# Reshaping a helical minibinder against a UPAR/Ly6 domain

The target, from a UPAR/Ly6 domain-containing protein of placental mammals: MCYKCKKYHLGICYEGMRSCTLKYHQTCAVENIYLLTGKGRSMYFYSKLSCMTNCEDINFLSFEKRTELICCKHKNYCNLPEGV

The starting binder, 93 residues long: SKDRLARESRELIREIRGKIEELKRVPRPSPLLREAIDFMEDALTTRAGWIAGVEADPSLSDDEKESRLAKIKEMLEHVLLIADFFVEAQRRQ

Folding the sequences together gives this model.
Amino acid sequence: MCYKCKKYHLGICYEGMRSCTLKYHQTCAVENIYLLTGKGRSMYFYSKLSCMTNCEDINFLSFEKRTELICCKHKNYCNLPEGV
Amino acid sequence: SKDRLARESRELIREIRGKIEELKRVPRPSPLLREAIDFMEDALTTRAGWIAGVEADPSLSDDEKESRLAKIKEMLEHVLLIADFFVEAQRRQ
């Protein structure tokens, strides 16, 4: 069981927190989204919480946005963002 | 005080709304800009309802109301930083 939220911001899920059940090859996931502010700096935007297939601890870079993907399966509901 | 925090929070909402309206006038907005507008509008709707709800809640002491309003203000200050980022980014283009 993992948290599921499309818009998680500062402790609140705007559409209401839900849950999802892990399927084959899934873990709980956090996508922490940052806005690239220049000079190698970034500013936290918001997060997405989900059950994700083939999740890996990596960073995706796209135009003006960086997404930090964090995966966990050590306990139910482990995908809550911690002070980043 | 609780009244000051509520007033300041409403001022932040007003300022953020002005920036959202400026951003909505951008022609052919990028996917990221569209995402940000949607996010900020949801944040304002959620926070505006919370201020009134906190003010009207008879079960909350004045100290409890102040604490909740301070947290709402902090969240709105972050939303303003997001709004400012996009306004500045649009002005550079």

The site combined target loops carrying Lys7, His9, Leu10, Ile12 and Tyr14 with a largely hydrophobic strand surface that included Leu35, Met43, Phe45 and Tyr46. The binder laid helices 2 and 3 across it, with acidic side chains meeting the target's Lys7 and Lys65. Nothing was measured: all structures and effects on binding were computed.

## Phe85Leu

Predicted affinity fell with Phe85Leu, on helix 3. Phenylalanine had rested against the target's Leu35, Leu36, Thr37 and Met43, whereas leucine met His9 and Tyr14 in a different binding arrangement. Losing the ring may have loosened the original placement, and the starting design stayed ahead.

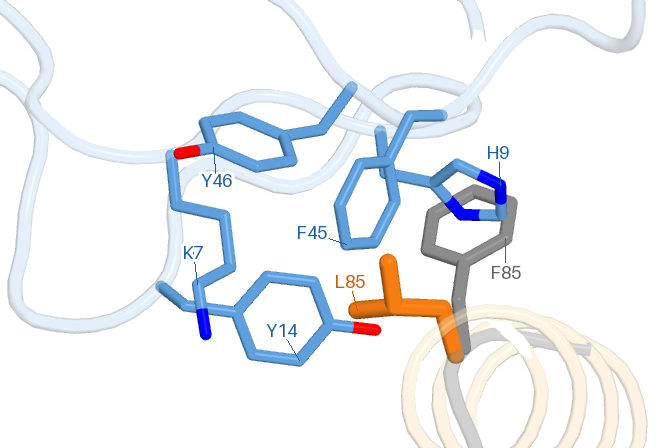
Phe85Leu near target His9 and Tyr14, with the old binder overlaid on the new pose (old side chain gray, new orange, target residues blue). The close-ups each come from a single predicted structure, whose polar contacts are dashed; only those that persist from model to model count as bonds in the text.

## Phe85His

Phe85His was predicted to strengthen binding. Histidine lost the target's Leu36 but stayed against Leu35, Thr37 and Met43. A flat, more polar ring may suit a patch that includes a threonine. This became the best design so far.

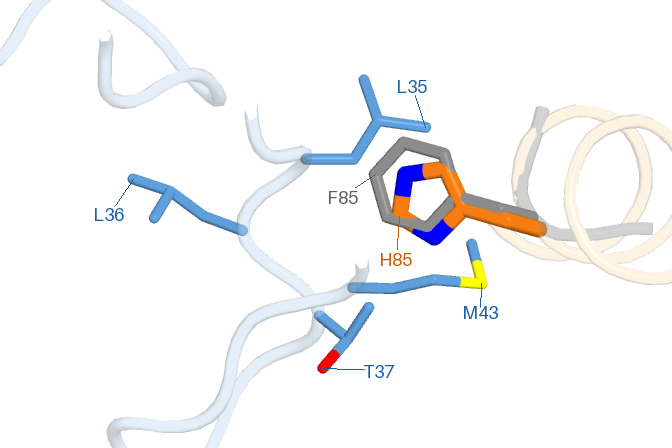
Phe85His beside target Leu35, Leu36, Thr37 and Met43.

## Asp38Trp/Phe39Trp

With Asp38Trp/Phe39Trp added on helix 2, predicted affinity fell sharply. Position 38 traded its salt bridge to target Lys7 for packing, while Trp39 kept phenylalanine's aromatic partners and also reached Lys7. Adjacent tryptophans may have been too bulky, and neither was kept.

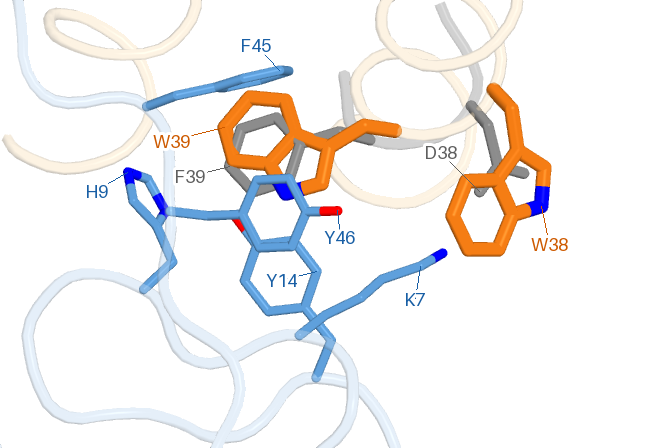
Asp38Trp/Phe39Trp with target Lys7, His9, Tyr14, Phe45 and Tyr46.

## Phe39Trp/His85Met

Phe39Trp/His85Met was computed to be unfavorable. The binder docked differently and the positions roughly exchanged partners: Trp39 moved to the target's Leu35 and Met43, and Met85 to the area around His9 and Tyr14. Neither replacement could be blamed alone.

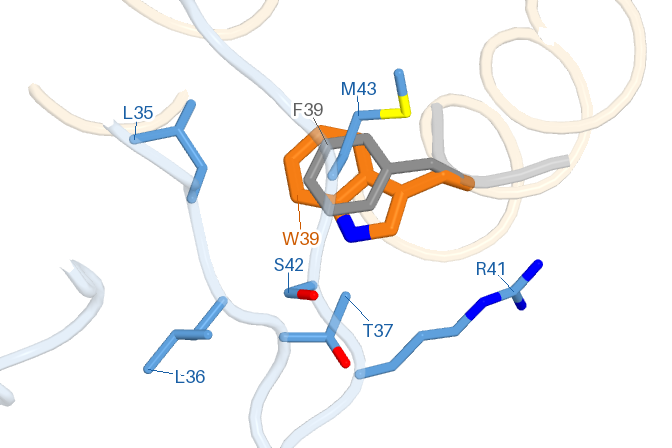
Phe39Trp near target Leu35, Thr37, Arg41 and Met43, with the old binder overlaid on the new pose.

## Arg47Val/Trp50Met

Predicted affinity rose with Arg47Val/Trp50Met, on helix 2. Arg47 had only grazed the target's His9, Ile12 and Tyr14, and valine made no lasting contact. Met50 took over tryptophan's packing on target Ile12, while the binder's Met75 gained target Tyr14. Trimming large side chains may have let this loop settle closer. Both replacements joined His85 in the best design so far.

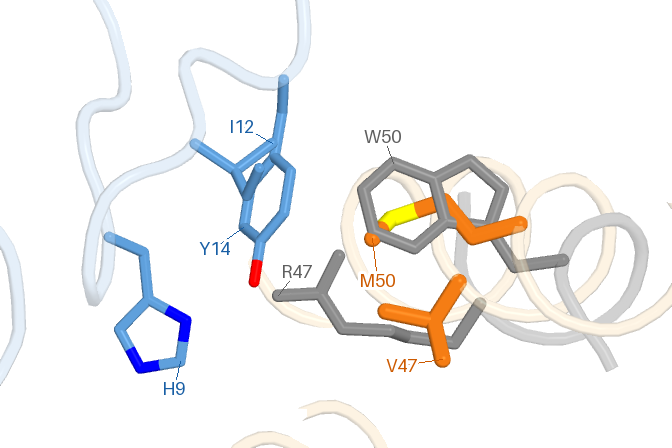
Arg47Val/Trp50Met near target His9, Ile12 and Tyr14.

## Glu35Gln/His78Phe

Glu35Gln/His78Phe left predicted affinity about the same. Glu35 had formed a hydrogen bond to target Tyr46 and a salt bridge to Lys65, and His78 had hydrogen-bonded to target His9 and the Tyr44 backbone. In a new orientation, Gln35 hardly reached the target, while Phe78 lay among its Lys7, Tyr14, Phe45 and Tyr46. Aromatic packing may have offset the lost bonds, but the pair was not kept.

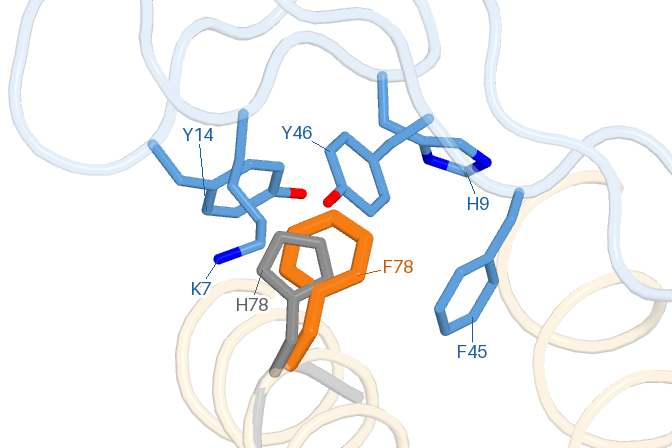
His78Phe near target Tyr14, Phe45 and Tyr46, with the old binder overlaid on the new pose.

## Leu32Trp/Ile82Phe

Leu32Trp/Ile82Phe was predicted to weaken binding greatly. On helix 2, Trp32 lost target Glu64 but added Ile33, Phe45 and Phe63. On helix 3, Phe82 spread from target Phe45 to Leu35, Met43 and Tyr44, while the binder's His85 lost Met43. The broader contact may have come at the cost of crowding.

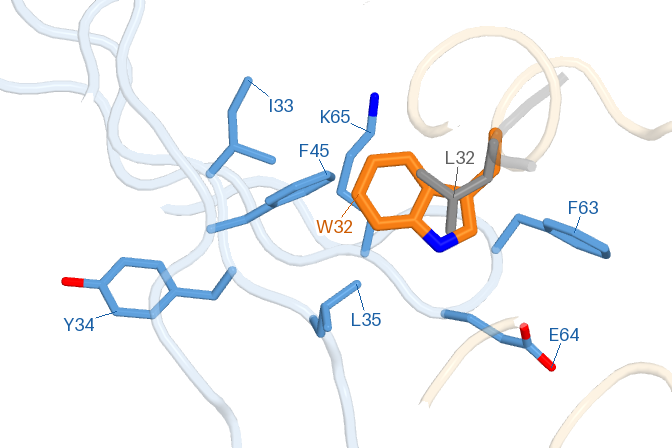
Leu32Trp among target Ile33, Leu35, Phe45, Phe63 and Lys65.

## Asp38Asn

Predicted affinity hardly moved with Asp38Asn, which was not kept. The neutral amide gave up the salt bridge to target Lys7, suggesting that this bridge mattered little, perhaps because the binder's Asp42 also paired with that lysine.

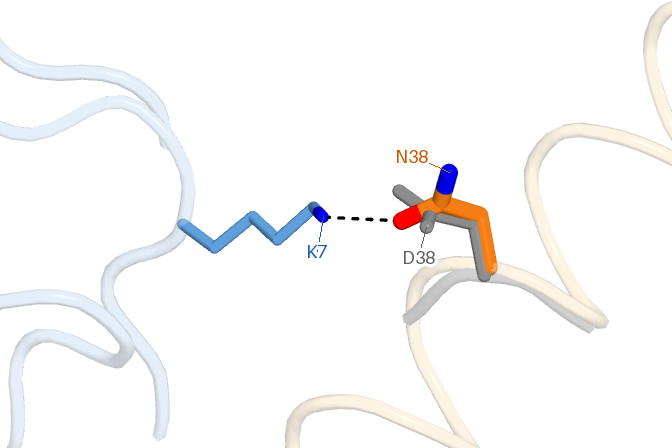
Asp38Asn beside target Lys7.

## His78Gln

His78Gln gave lower predicted affinity. Glutamine still touched target Leu10, but lost the hydrogen bonds to His9 and the Tyr44 backbone, along with packing on Phe45. Histidine probably suited this spot by combining a flat ring with polar nitrogens.

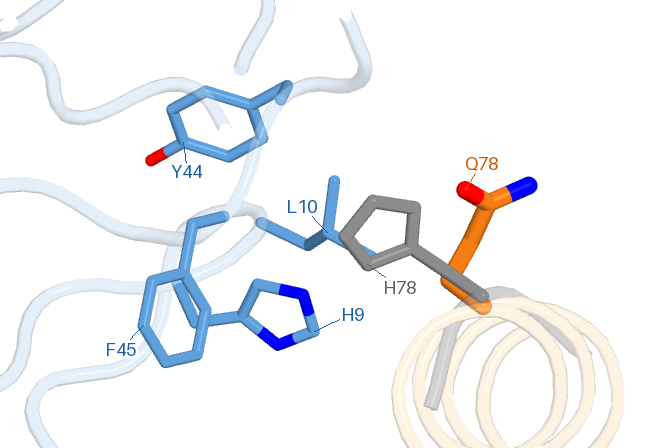
His78Gln with target His9, Leu10, Tyr44 and Phe45.

## Ala43Ser/Thr46Ile

The helix 2 pair Ala43Ser/Thr46Ile was computed to be unfavorable. Both original residues had leaned on target Tyr14. The binder shifted, carrying Ile46 to the target's Leu35, Thr37 and Met43 and leaving Ser43 with little contact. A more hydrophobic position 46 may have favored that strand surface.

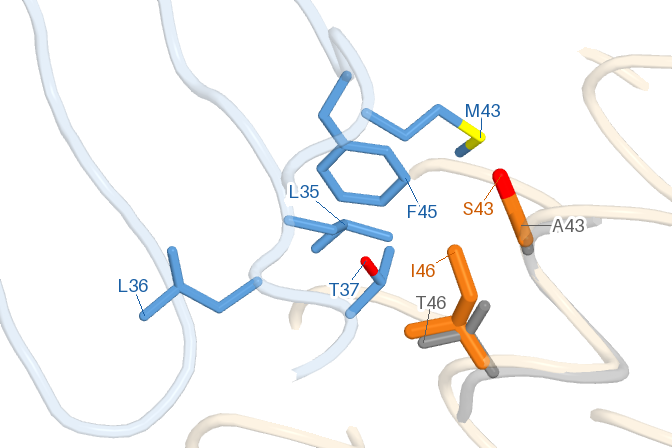
Ala43Ser/Thr46Ile near target Leu35, Thr37 and Met43, with the old binder overlaid on the new pose.

## Ala43Leu/Ile82Val

Predicted affinity was much lower with Ala43Leu/Ile82Val. Leu43 reached target His9 as well as Tyr14, and the shorter Val82 still met target Phae45. These modest contact changes did not explain the drop, though crowding at position 43 was plausible.

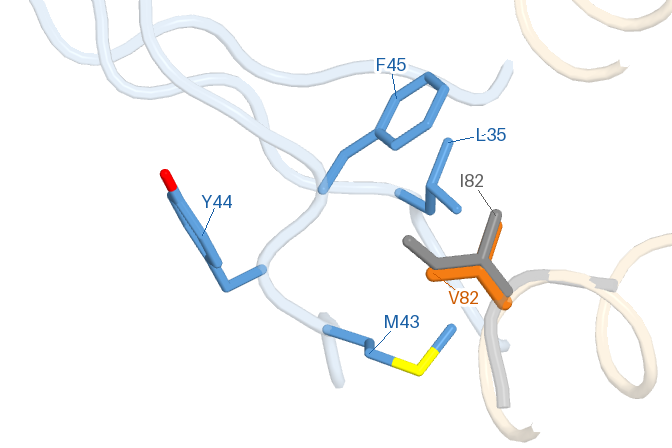
Ile82Val near target Leu35, Met43, Tyr44 and Phe45.

## Ala43Trp

On its own, Ala43Trp was computed to be strongly unfavorable. Tryptophan hydrogen-bonded to the target's His9 and Tyr14, but the binder's Asp42, Met75 and His78 lost packing on target Lys7, Tyr14 and Phe45, respectively. A large residue here probably wedged the surrounding surfaces apart.

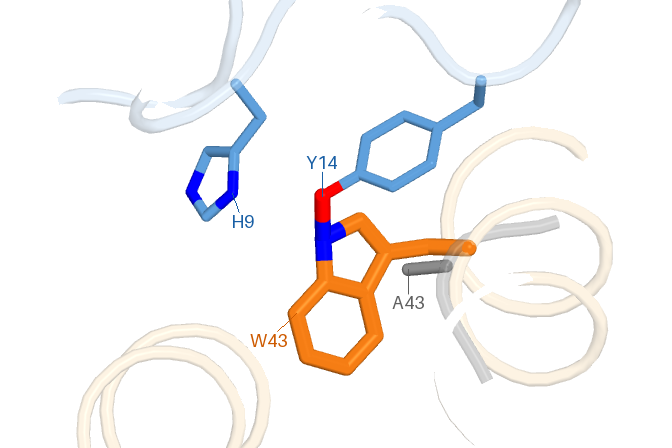
Ala43Trp against target His9 and Tyr14.

## Phe39Leu/Asp42Ser

Phe39Leu/Asp42Ser made little difference to predicted affinity and was set aside. Leu39 lost target His9 but retained Tyr14, Phe45 and Tyr46. Ser42 hydrogen-bonded to target Lys7 and Glu15, so losing aspartate's salt bridge may have been balanced by relieving its repulsion with Glu15.

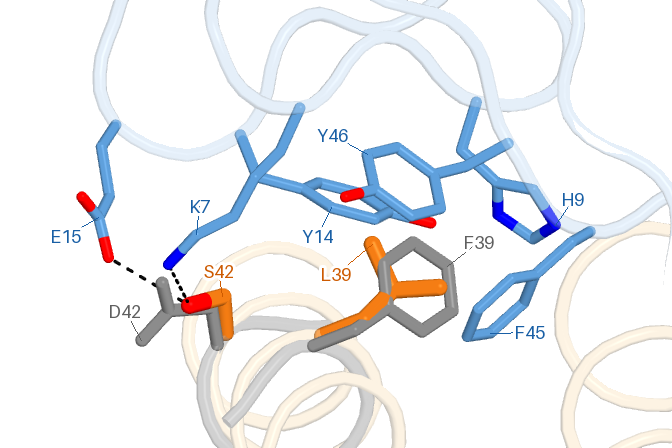
Phe39Leu/Asp42Ser with target Lys7, Tyr14, Glu15, Phe45 and Tyr46.

## Asp42Glu

Asp42Glu was computed to be roughly neutral. The longer acid added packing on target Tyr14, but kept both the attraction to Lys7 and the like charge near Glu15. Aspartate stayed.

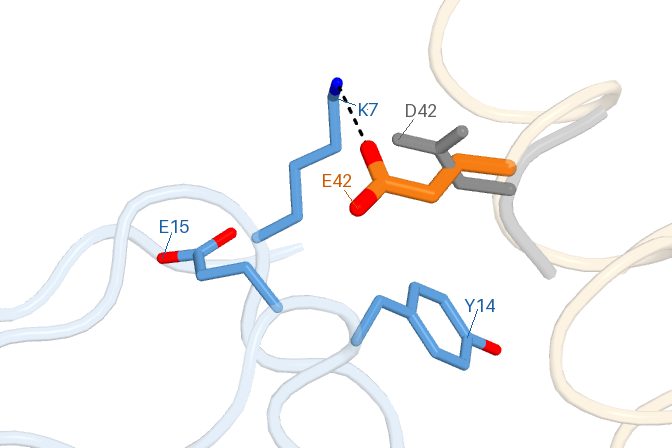
Asp42Glu beside target Lys7, Tyr14 and Glu15.

## Leu32Asp/Thr46Leu

With Leu32Asp/Thr46Leu, predicted affinity fell steeply. Leu32 had nestled against the target's Leu35, Glu64 and Lys65, whereas aspartate found no stable partner. The binder docked elsewhere, with Leu46 on target Leu35 and Thr37. Removing one hydrophobic anchor while adding another may have driven the move.

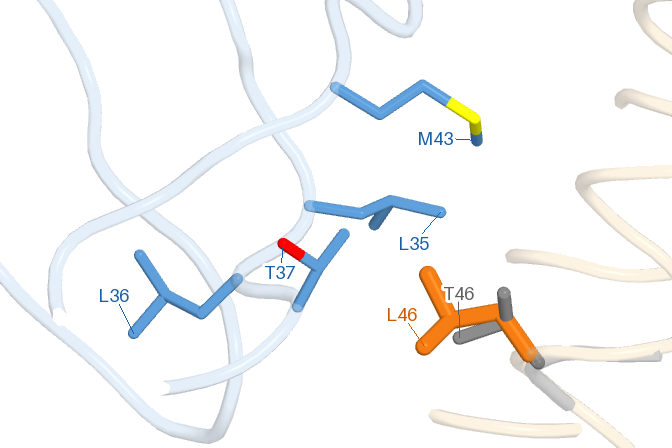
Thr46Leu near target Leu35 and Thr37, with the old binder overlaid on the new pose.

## Asp38Glu/Ala43Ser

Predicted affinity was essentially unchanged by Asp38Glu/Ala43Ser. Glu38 preserved the salt bridge to target Lys7, and Ser43 added a hydrogen bond to target Tyr14. Serine was apparently small enough to fit, but the pair was not carried forward.

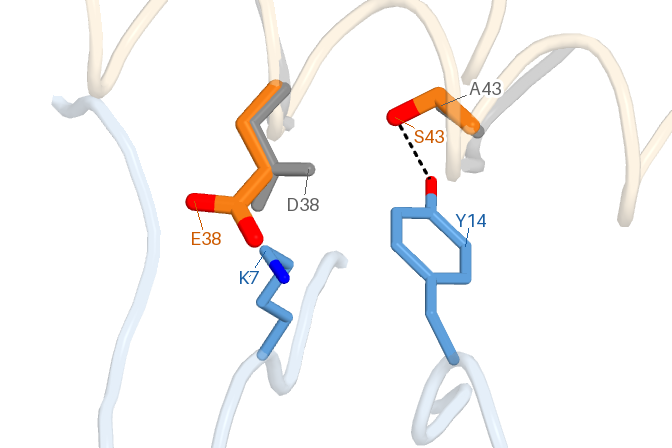
Asp38Glu/Ala43Ser beside target Lys7 and Tyr14.

## Met75Ala/Val79Leu

Met75Ala/Val79Leu, on helix 3, was predicted to strengthen binding. Alanine largely withdrew from the target's Leu10, Ile12 and Tyr14, while Leu79 packed against target His9, which valine had only brushed. The binder's Thr46 gained a hydrogen bond to the target's Tyr14 backbone, though His78 lost target Phe45. Moving bulk one turn along the helix may have fitted the loop better. This became the best design so far.

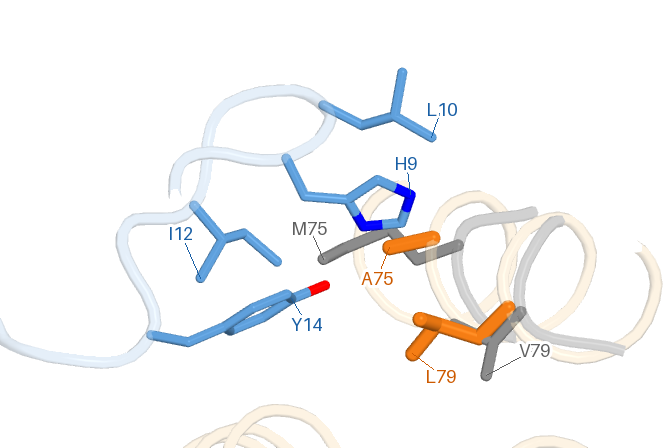
Met75Ala/Val79Leu with target His9, Leu10, Ile12 and Tyr14.

## Ala75Arg/Ile82Lys

Ala75Arg/Ile82Lys lowered predicted affinity. Arg75 hydrogen-bonded to target Tyr14 and the backbone of His9 and Leu10. Lys82 also bonded to His9, but the binder's His78 lost its bonds to target His9 and Tyr44. That loss, or placing a charge against target Phe45, may have outweighed the gains.

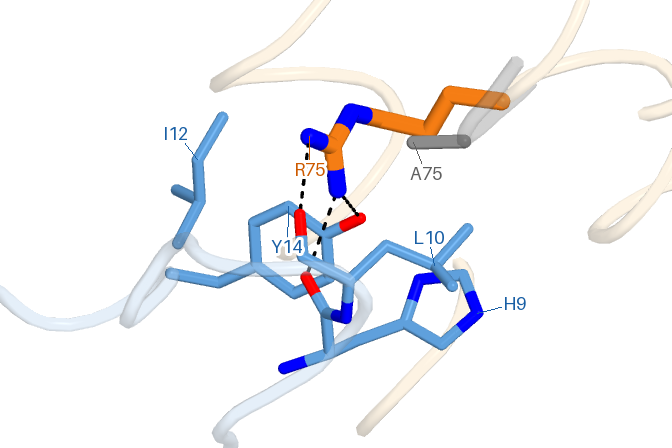
Ala75Arg with target His9, Leu10, Ile12 and Tyr14.

## The binder with Arg47Val/Trp50Met/Met75Ala/Val79Leu/Phe85His

The best design overall carried these five replacements. Its predicted affinity was far higher than the starting design's, and its interface was modelled with confidence.

Its sequence: SKDRLARESRELIREIRGKIEELKRVPRPSPLLREAIDFMEDALTTVAGMIAGVEADPSLSDDEKESRLAKIKEALEHLLLIADHFVEAQRRQ

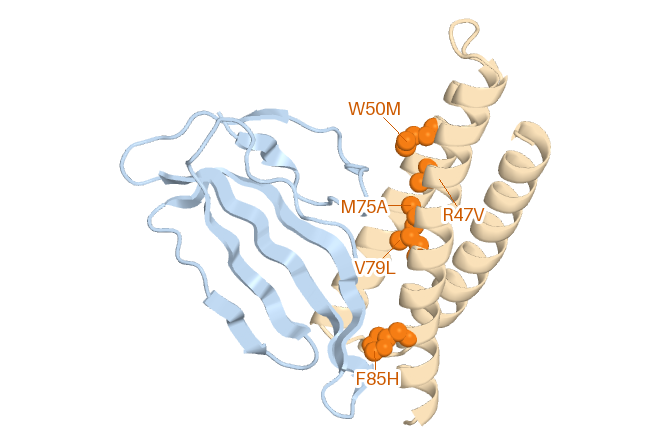
The whole complex, with the target pale blue, the binder pale orange and side chains that differ from the start as orange spheres.

## What this target wants

Along the target's strands, the predictions favored moderate hydrophobic bulk from the binder's Leu32, Ile82 and Phe86, with Phe39 spanning the aromatic residues of strand and loop. Histidine was preferred to phenylalanine at binder position 85, the only gain traced to a single replacement, and to glutamine at 78, where it both packed and hydrogen-bonded.

Near the target's His9 to Tyr14 loop, they favored a small residue at binder position 43, threonine at 46, and the pairs Val47/Met50 and Ala75/Leu79. The binder's Glu35, Asp38 and Asp42 met the target's lysines, though the charge at 38 or 42 appeared negotiable.

The predictions argued most directly against bulk at 43. In paired replacements, they also disfavored tryptophan at 38 and 39, large aromatics at 32 and 82, charge at 32 or at 75 and 82, and larger hydrophobic residues at 46. Extra contacts often accompanied lower predicted affinity when existing ones were displaced.